# An antibody Fv on the strands of a cupin domain

The binder covers a patch of β-strands and short connecting loops on a cupin domain-containing protein from Bacillota. This surface offers hydrophobic side chains, acidic groups and exposed backbone.

Target sequence: MYGKGRAFTHCTLQPGCSIGFHLHENESETYYIYSGTGEFNDNGVISTVSAGDVTFTGAGEGHGLKNIGSEPLEFIALILYK

Starting Fv: VH: QVQLVQSGAEVKKPGSSVKVSCKASGGTFINVAVSWVRQAPGQGLEWMGWIMTIYGTTNYAQKFQGRVIITADESSNTAYMELNSLKSEDTAVYYCAKSPSPIFRLNGPPRYRFPHIWGQGTMVTVSS VL: DIVLTQTPLSLPVSLGDQASISCRSSQSLLDSKGDNELHWYLQKPGQSPKLLIYKGSKRLSGVPDRFSGSGSGTDFTLKISRVEAEDLGVYFCSQTVNDRSVTFGAGTKLELK

Computed backbone of the complex, before any changes:
């Protein structure tokens, strides 16, 4: 990542699994949803996400993601430094 | 966590202009709608306009068209509202508010434009 | 412009009462994705507005479950199942269905009898 980021990874959440709400300090995180259905928490505002959706969480902000579907939730996570 | 911190109270003469700043602390103005809403003493909330920071595009309420300029500076994480040709009826508390970050799909407009996080407000008094 | 009409404008209550506030829109607030673009805010004296309910019925994380929003299209209701002292203030509905205007209702003052 040339010191510009720390992650560009394919991630999987099994049904009912989640990434709990958390803050990002001095970094941003982007999720590109590849398949499945998730519940995205953006600083307390909840949205449903599915294939083709892209989320962005800026430095100092928080987010979470939960698989609310019956299939694996597949996504790409990109973390870039501020 | 996220706070919007606005510039201090101002006293202005009729015919002058005011520019209020709104800085995001512990958060960001990237990819959001930043709204400006005012409240005259004892009155309700009046939307003035917003800026979509990803494109720099603005929409102004018809009442303020031609008198208001809303801008944002991503490098300083600060939004601005300038109101020109002030009148006594412009005496109000001026709030900034940011939307949630949108869920993007190809070429789709942001769906999350509603005010979520609000600044503390800036009192602007217009008097002779 | 879309007009939001709130009723009542003043709602006197006793603590522990159920409260119900109506917001009626001159046009449908249902967007092309099937979401109702109607939101509820509480403003306590001397404070900025706080978001309670977004998109008709969705409660912001951290808002007590005694608050609920309902309705669709043009008719919306905010209910408080058991009013507490911290719930007193002015409630505003707001719409964001299009790009050209955002409007607020006139407000409903929830106050003690």
């Amino acid at each position: 990542m040339y010191g510009k980021g720390r992650a560009f990874t394919h991630c999987t959440l099994q049904p009912g699994c989640s990434i709990g709400f958390h803050l990002h300090e001095n970094e941003s995180e982007t999720y590109y949803i590849y398949s499945g259905t998730g519940e995205f928490n953006d600083n307390g505002v909840i949205s449903t996400v599915s294939a083709g959706d892209v989320t962005f969480t800026g430095a100092g902000e928080g987010h979470g993601l939960k698989n609310i579907g019956s299939e694996p939730l597949e996504f790409i996570a990109l973390i870039l430094y501020k | 966590q996220v706070q919007l911190v606005q510039s201090g109270a101002e006293v202005k003469k009729p015919g002058s202009s005011v520019k209020v700043s709104c800085k995001a602390s512990g958060g960001t103005f990237i990819n959001v709608a930043v709204s400006w809403v005012r409240q005259a003493p004892g009155q309700g909330l009046e939307w003035m306009g917003w800026i979509m920071t990803i494109y720099g595009t603005t929409n102004y309420a018809q009442k303020f068209q031609g008198r208001v300029i809303i801008t944002a500076d991503e490098s300083s994480n600060t939004a601005y509202m300038e109101l020109n040709s002030l009148k006594s009826e412009d005496t109000a508390v001026y709030y900034c508010a940011k939307s949630p970050s949108p869920i993007f799909r190809l070429n789709g407009p942001p769906r999350y434009r509603f005010p979520h996080i609000w600044g503390q407000g800036t009192m602007v008094t217009v008097s002779s | 412009d879309i007009v939001l009409t709130q009723t009542p404008l003043s709602l006197p209550v006793s603590l522990g009462d159920q409260a119900s506030i109506s917001c009626r829109s001159s046009q449908s607030l249902l967007d092309s994705k099937g979401d109702n673009e109607l939101h509820w805010y509480l403003q306590k004296p001397g404070q900025s507005p706080k978001l309670l309910i977004y998109k008709g019925s969705k409660r912001l994380s951290g808002v007590p479950d005694r608050f609920s929003g309902s309705g669709s299209g043009t008719d919306f209701t905010l209910k408080i199942s058991r009013v507490e002292a911290e719930d007193l203030g002015v409630y505003f509905c707001s719409q964001t269905v299009n790009d050209r205007s955002v409007t607020f209702g006139a407000g409903t003052k929830l106050e003690l009898k």

All structures and effects described here come from computation, not experiment. Numbering is sequential along each chain.

At the start, heavy-chain CDR-H3 reaches target D42, V45, D53 and E61, while CDR-H1 lies over target F56, G58 and E61. The light chain meets target G44 to I46. Each variant is compared with the reference, the best design so far, and its swaps carry forward only if it improves on that design.

## The light-chain contact patch and the heavy-chain loops

Variant 1 makes the light-chain swap Y54L, replacing a framework tyrosine that rests on target V45 and hydrogen-bonds to the backbone of target I46. Predicted affinity is about the same, and the tyrosine stays. Leucine only grazes those two residues, so the contacts do not explain why it is tolerated.

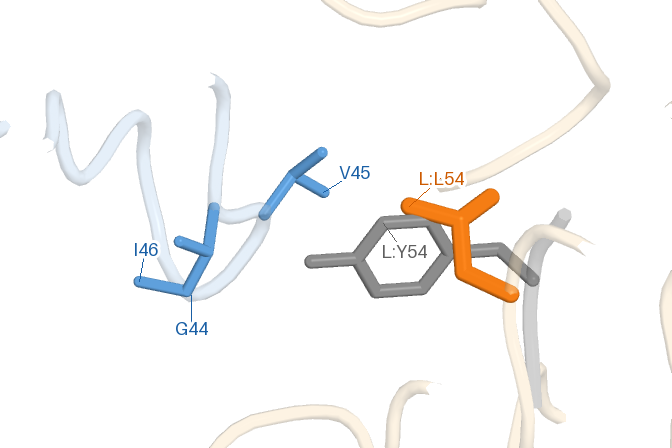
Light-chain Y54L is shown with the old side chain in gray, the new one in orange, and target G44, V45 and I46 in blue. In every panel, a dashed line is a polar contact in that particular model; only those that persist from model to model count as bonds in the text.

Variant 2 carries heavy-chain V32H, at a CDR-H1 valine with no lasting target contact. Predicted affinity rises, making this the reference. Histidine makes no steady contact either, although the hydrogen bond to target S47 passes from heavy-chain Y112 to R113. The benefit may be indirect, through the way the loops settle.

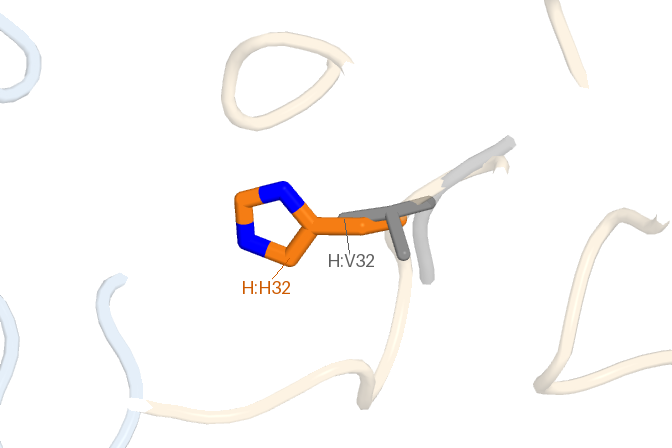
Heavy-chain V32H is shown, with no target residue close enough to draw.

Variant 3 combines heavy-chain S101L and R113D with light-chain Y54L. The serine hydrogen-bonds to target D42 and the F56 backbone, and the arginine to target S47. The tyrosine lies against target V45 and I46 and bonds to the latter's backbone. Predicted affinity falls sharply. The binder cannot be placed reliably, so its new contacts are unknown. Crowding by leucine at heavy-chain 101 or an added negative charge near an acidic surface could be responsible, but neither is isolated.

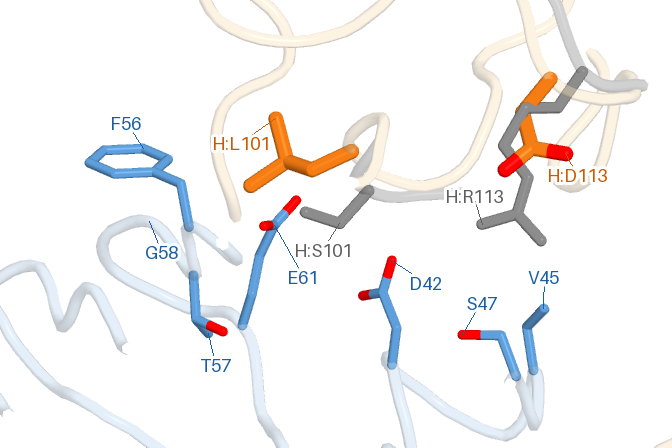
Heavy-chain S101L and R113D appear with target residues including D42, S47 and F56.

Variant 4 introduces light-chain L60P in CDR-L2, where leucine covers target G44 and V45. Predicted affinity is lower. Proline only brushes target G44, and heavy-chain F114 also leaves target V45. Heavy-chain R113 loses its bond to target S47, while heavy-chain R111 gains bonds to target T48 and D53. Those gains apparently cannot offset the thinner hydrophobic cover.

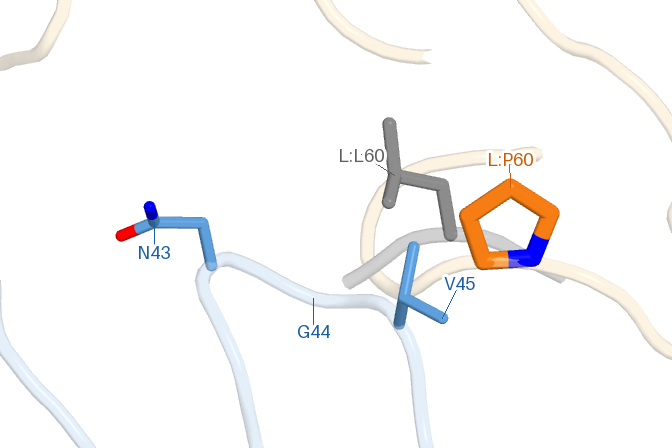
Light-chain L60P is drawn beside target N43, G44 and V45.

In variant 5, heavy-chain F104V changes a CDR-H3 residue that leans on target V54 and shares a backbone-to-backbone hydrogen bond with it. Predicted affinity falls. Valine keeps both interactions, leaving no clear explanation in the contacts. The larger ring may help support the loop.

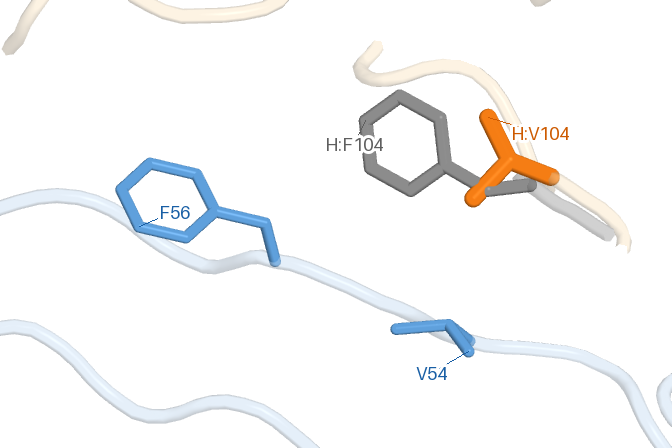
Heavy-chain F104V is shown with target V54 and F56.

Variant 6 tries light-chain Y54I, at the tyrosine that touches target V45 and I46 and bonds to the I46 backbone. The result is lower predicted affinity. Isoleucine scarcely reaches either residue, and light-chain L60 comes away from target G44. Since leucine is tolerated in the starting design, the cost may reflect isoleucine's branching near the backbone or the changed reference.

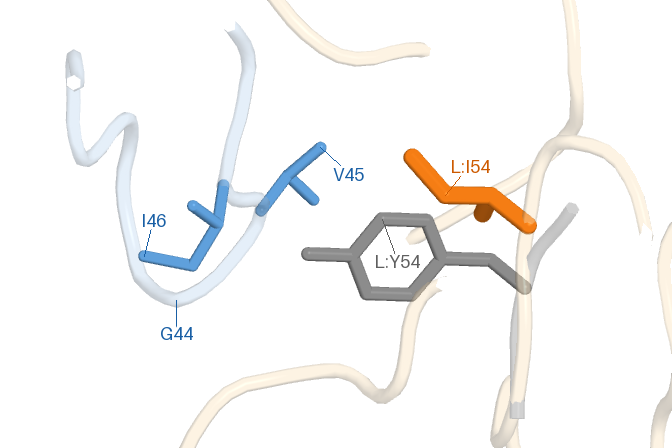
Light-chain Y54I appears alongside target G44, V45 and I46.

## The CDR-H3 core and the contacts around it

Variant 7 makes the heavy-chain swap P102I, at a proline in faint contact with target V54, T55 and F56. Predicted affinity is higher, and the swap is kept. Isoleucine itself only skims target V54. However, heavy-chain N31 now bonds to the target F56 backbone in place of heavy-chain S101, and heavy-chain H32 bonds to target E61. Releasing proline's constraint may let the neighboring loops seat better.

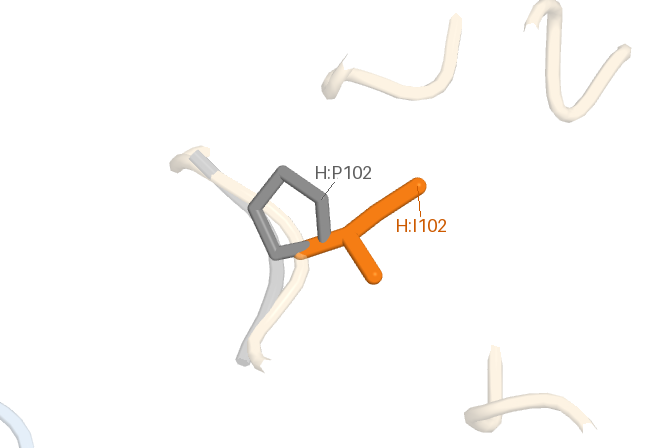
Heavy-chain P102I is shown without target residues, as none is near enough to draw.

Variant 8 carries heavy-chain S101Y, at a serine that bonds to target D42 through both backbone and side chain. Predicted affinity is far lower. No dependable bound arrangement emerges, as with the variant that includes leucine here. The site probably lacks room for a bulky side chain.

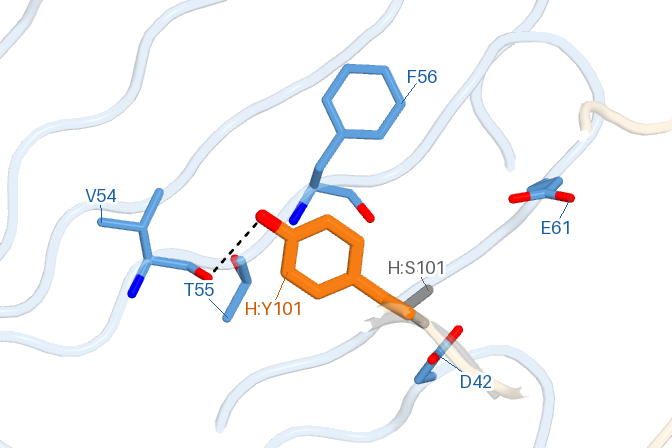
Heavy-chain S101Y is drawn with target D42, V54, T55, F56 and E61.

Variant 9 joins heavy-chain N31S with light-chain Y54F and S61T. The asparagine touches target F56 and bonds to its backbone, the tyrosine holds target V45 and the I46 backbone, and the serine pairs backbones with target G44. Predicted affinity falls. The new serine and threonine preserve their predecessors' contacts, and threonine adds a bond to target G44. Phenylalanine lies on target V45 and I46 but has no hydroxyl for the hydrogen bond. That loss is a plausible cause, though the three swaps cannot be separated.

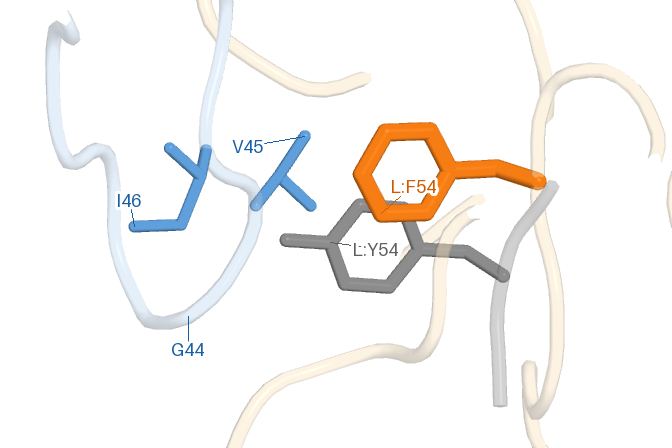
Light-chain Y54F is shown near target G44, V45 and I46.

Variant 10 makes light-chain Y54M alone, again replacing the partner of target V45 and I46. Predicted affinity comes out lower. Methionine still meets target V45 but loses the bond to the I46 backbone. That bond may matter more in this reference than at the start, where leucine does without it.

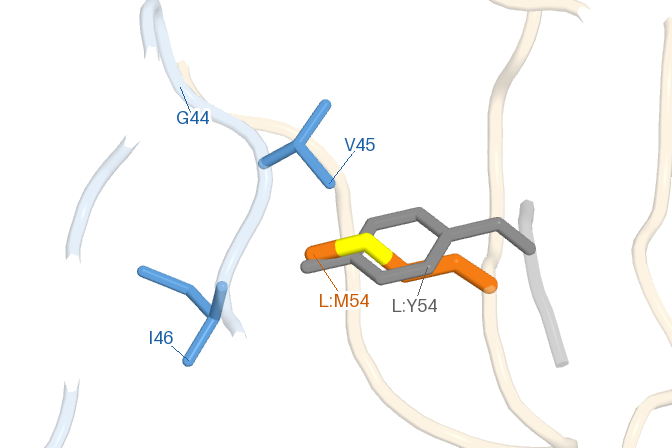
Light-chain Y54M appears with target G44, V45 and I46.

In variant 11, heavy-chain P100L replaces a proline seated on target V45. Predicted affinity falls steeply. Leucine keeps that contact, but heavy-chain R105 loses its salt bridge to target D53, and packing on target V54 and G44 loosens. New bonds form to the backbone of target G52 and T48. This widespread shift suggests that the proline sets the path of CDR-H3.

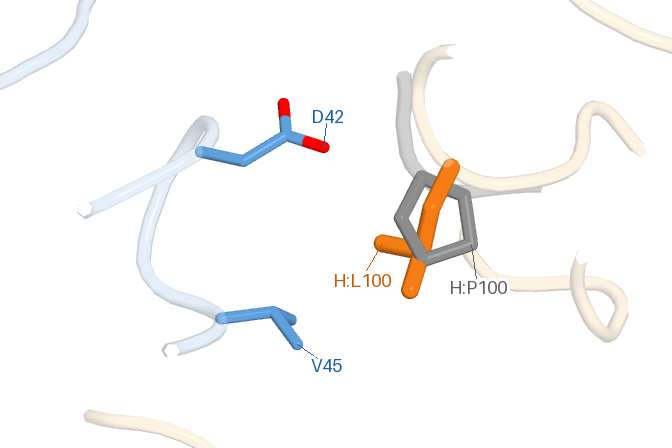
Heavy-chain P100L is drawn next to target D42 and V45.

## CDR-H3 and the rim of the interface

Variant 12 introduces heavy-chain L106R, where leucine just grazes target G52. Predicted affinity rises, and this becomes the reference. Arginine settles against target G52, and heavy-chain R105 gains a bond to the target T48 backbone, although heavy-chain H32 releases target E61. The new arginine forms no salt bridge, so its long reach may be what helps.

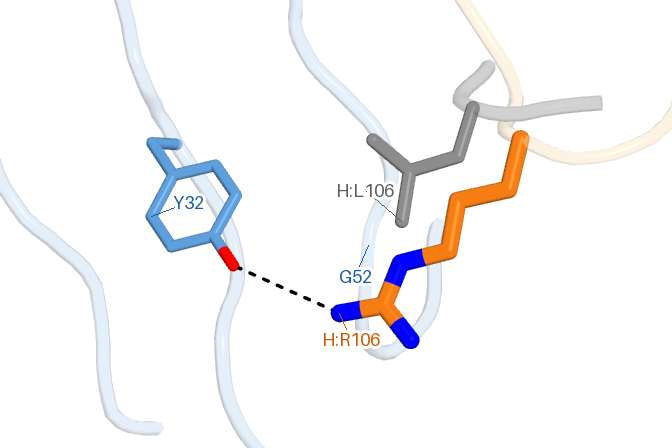
Heavy-chain L106R is shown with target Y32 and G52.

Variant 13 tries heavy-chain S101P, at the serine whose backbone and hydroxyl both engage target D42. Predicted affinity is lower. Proline touches the aspartate but makes neither hydrogen bond. It has no backbone NH or hydroxyl to offer a carboxylate, which likely explains the cost.

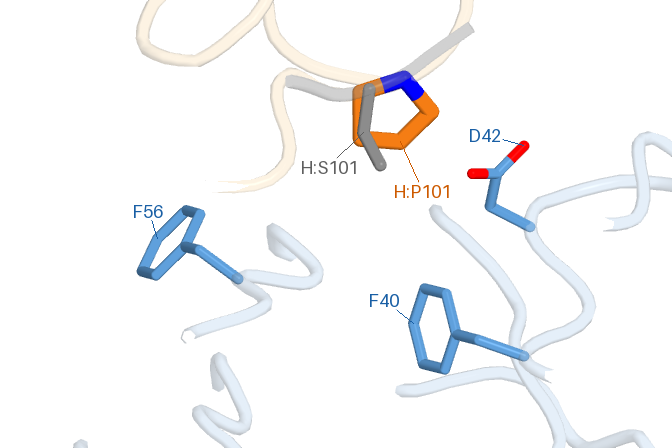
Heavy-chain S101P appears among target F40, D42 and F56.

Variant 14 carries light-chain E37Q, at a CDR-L1 glutamate with no persistent target contact. Predicted affinity is essentially unchanged, and the reference stands. Glutamine also stays clear of the target, suggesting that this charge matters little.

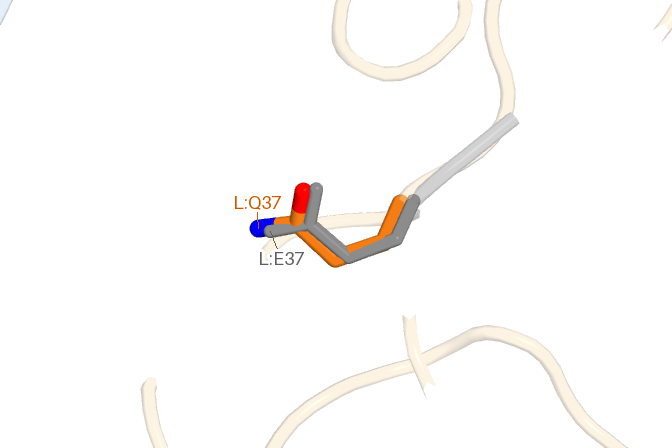
Light-chain E37Q is shown, with no target residue within drawing distance.

Variant 15 combines heavy-chain I54V and Y55D in CDR-H2 with heavy-chain G108K in CDR-H3. None of the old residues steadily touches the target. Predicted affinity is higher, and all three swaps carry forward. The new residues make no steady contact either, but CDR-H1 shifts: heavy-chain T28 and I30 regain their contacts with target G58 and F56, respectively, while heavy-chain N31 loses its hydrogen bond. The effect seems indirect and cannot be assigned to any one swap.

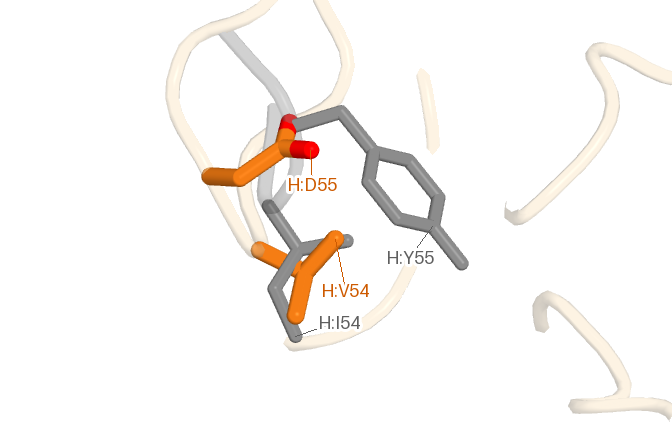
Heavy-chain I54V and Y55D are shown, with no target residue close enough to include.

Variant 16 makes the heavy-chain swap I103W, at an isoleucine nestled against target V49 and D53. Predicted affinity falls by a large margin. Tryptophan spreads over target F40, S47, V49, V54 and T55. Meanwhile, heavy-chain S101 loses its side-chain bond to target D42, and heavy-chain R106 leaves target G52. The large ring probably gains its contacts by displacing its neighbors.

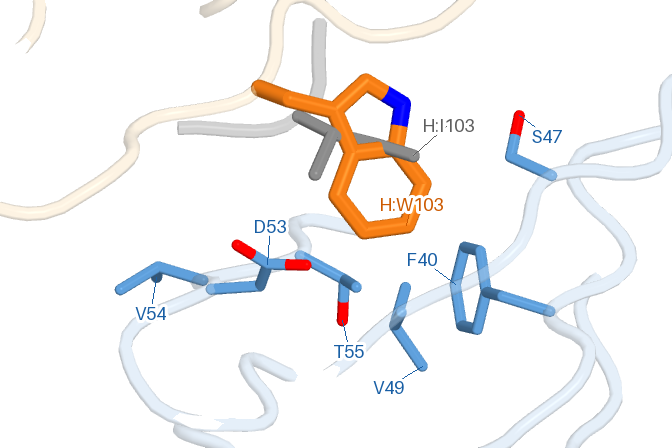
Heavy-chain I103W is drawn with target F40, S47, V49, D53, V54 and T55.

## The whole interface

Variant 15 is the best design overall, with a confidently modelled interface and far higher predicted affinity than the start. It carries heavy-chain V32H, I54V, Y55D, P102I, L106R and G108K, with the light chain unchanged.

Final Fv: VH: QVQLVQSGAEVKKPGSSVKVSCKASGGTFINHAVSWVRQAPGQGLEWMGWIMTVDGTTNYAQKFQGRVIITADESSNTAYMELNSLKSEDTAVYYCAKSPSIIFRRNKPPRYRFPHIWGQGTMVTVSS VL: DIVLTQTPLSLPVSLGDQASISCRSSQSLLDSKGDNELHWYLQKPGQSPKLLIYKGSKRLSGVPDRFSGSGSGTDFTLKISRVEAEDLGVYFCSQTVNDRSVTFGAGTKLELK

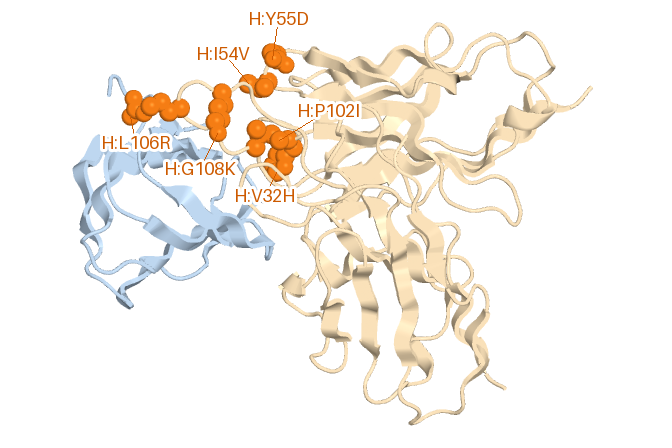
The final complex is shown with the target in pale blue, the binder in pale orange, and side chains that differ from the start as orange spheres.

The predictions favor a closely fitted heavy-chain CDR-H3: a rigid P100 on target V45, a small hydrogen-bonding S101 at target D42, a medium-sized hydrophobic I103 against target V49, and an aromatic F104 pairing backbones with target V54. At heavy-chain 106, they prefer arginine to leucine beside target G52. Heavy-chain K98 and R105 supply salt bridges to target E61 and D53, though neither is varied here.

On the light chain, the predictions favor hydrophobic L60 over target G44 and V45, and Y54 with its hydroxyl bonded to the target I46 backbone. Leucine matches that tyrosine in the starting design, but no replacement improves on it.

The predicted gains come from positions with little or no direct contact, which makes those the most promising places to explore. The changes to avoid are bulk at heavy-chain 101 or 103, loss of the proline at heavy-chain 100, a small side chain at heavy-chain 104, and a new proline at heavy-chain 101 or light-chain 60.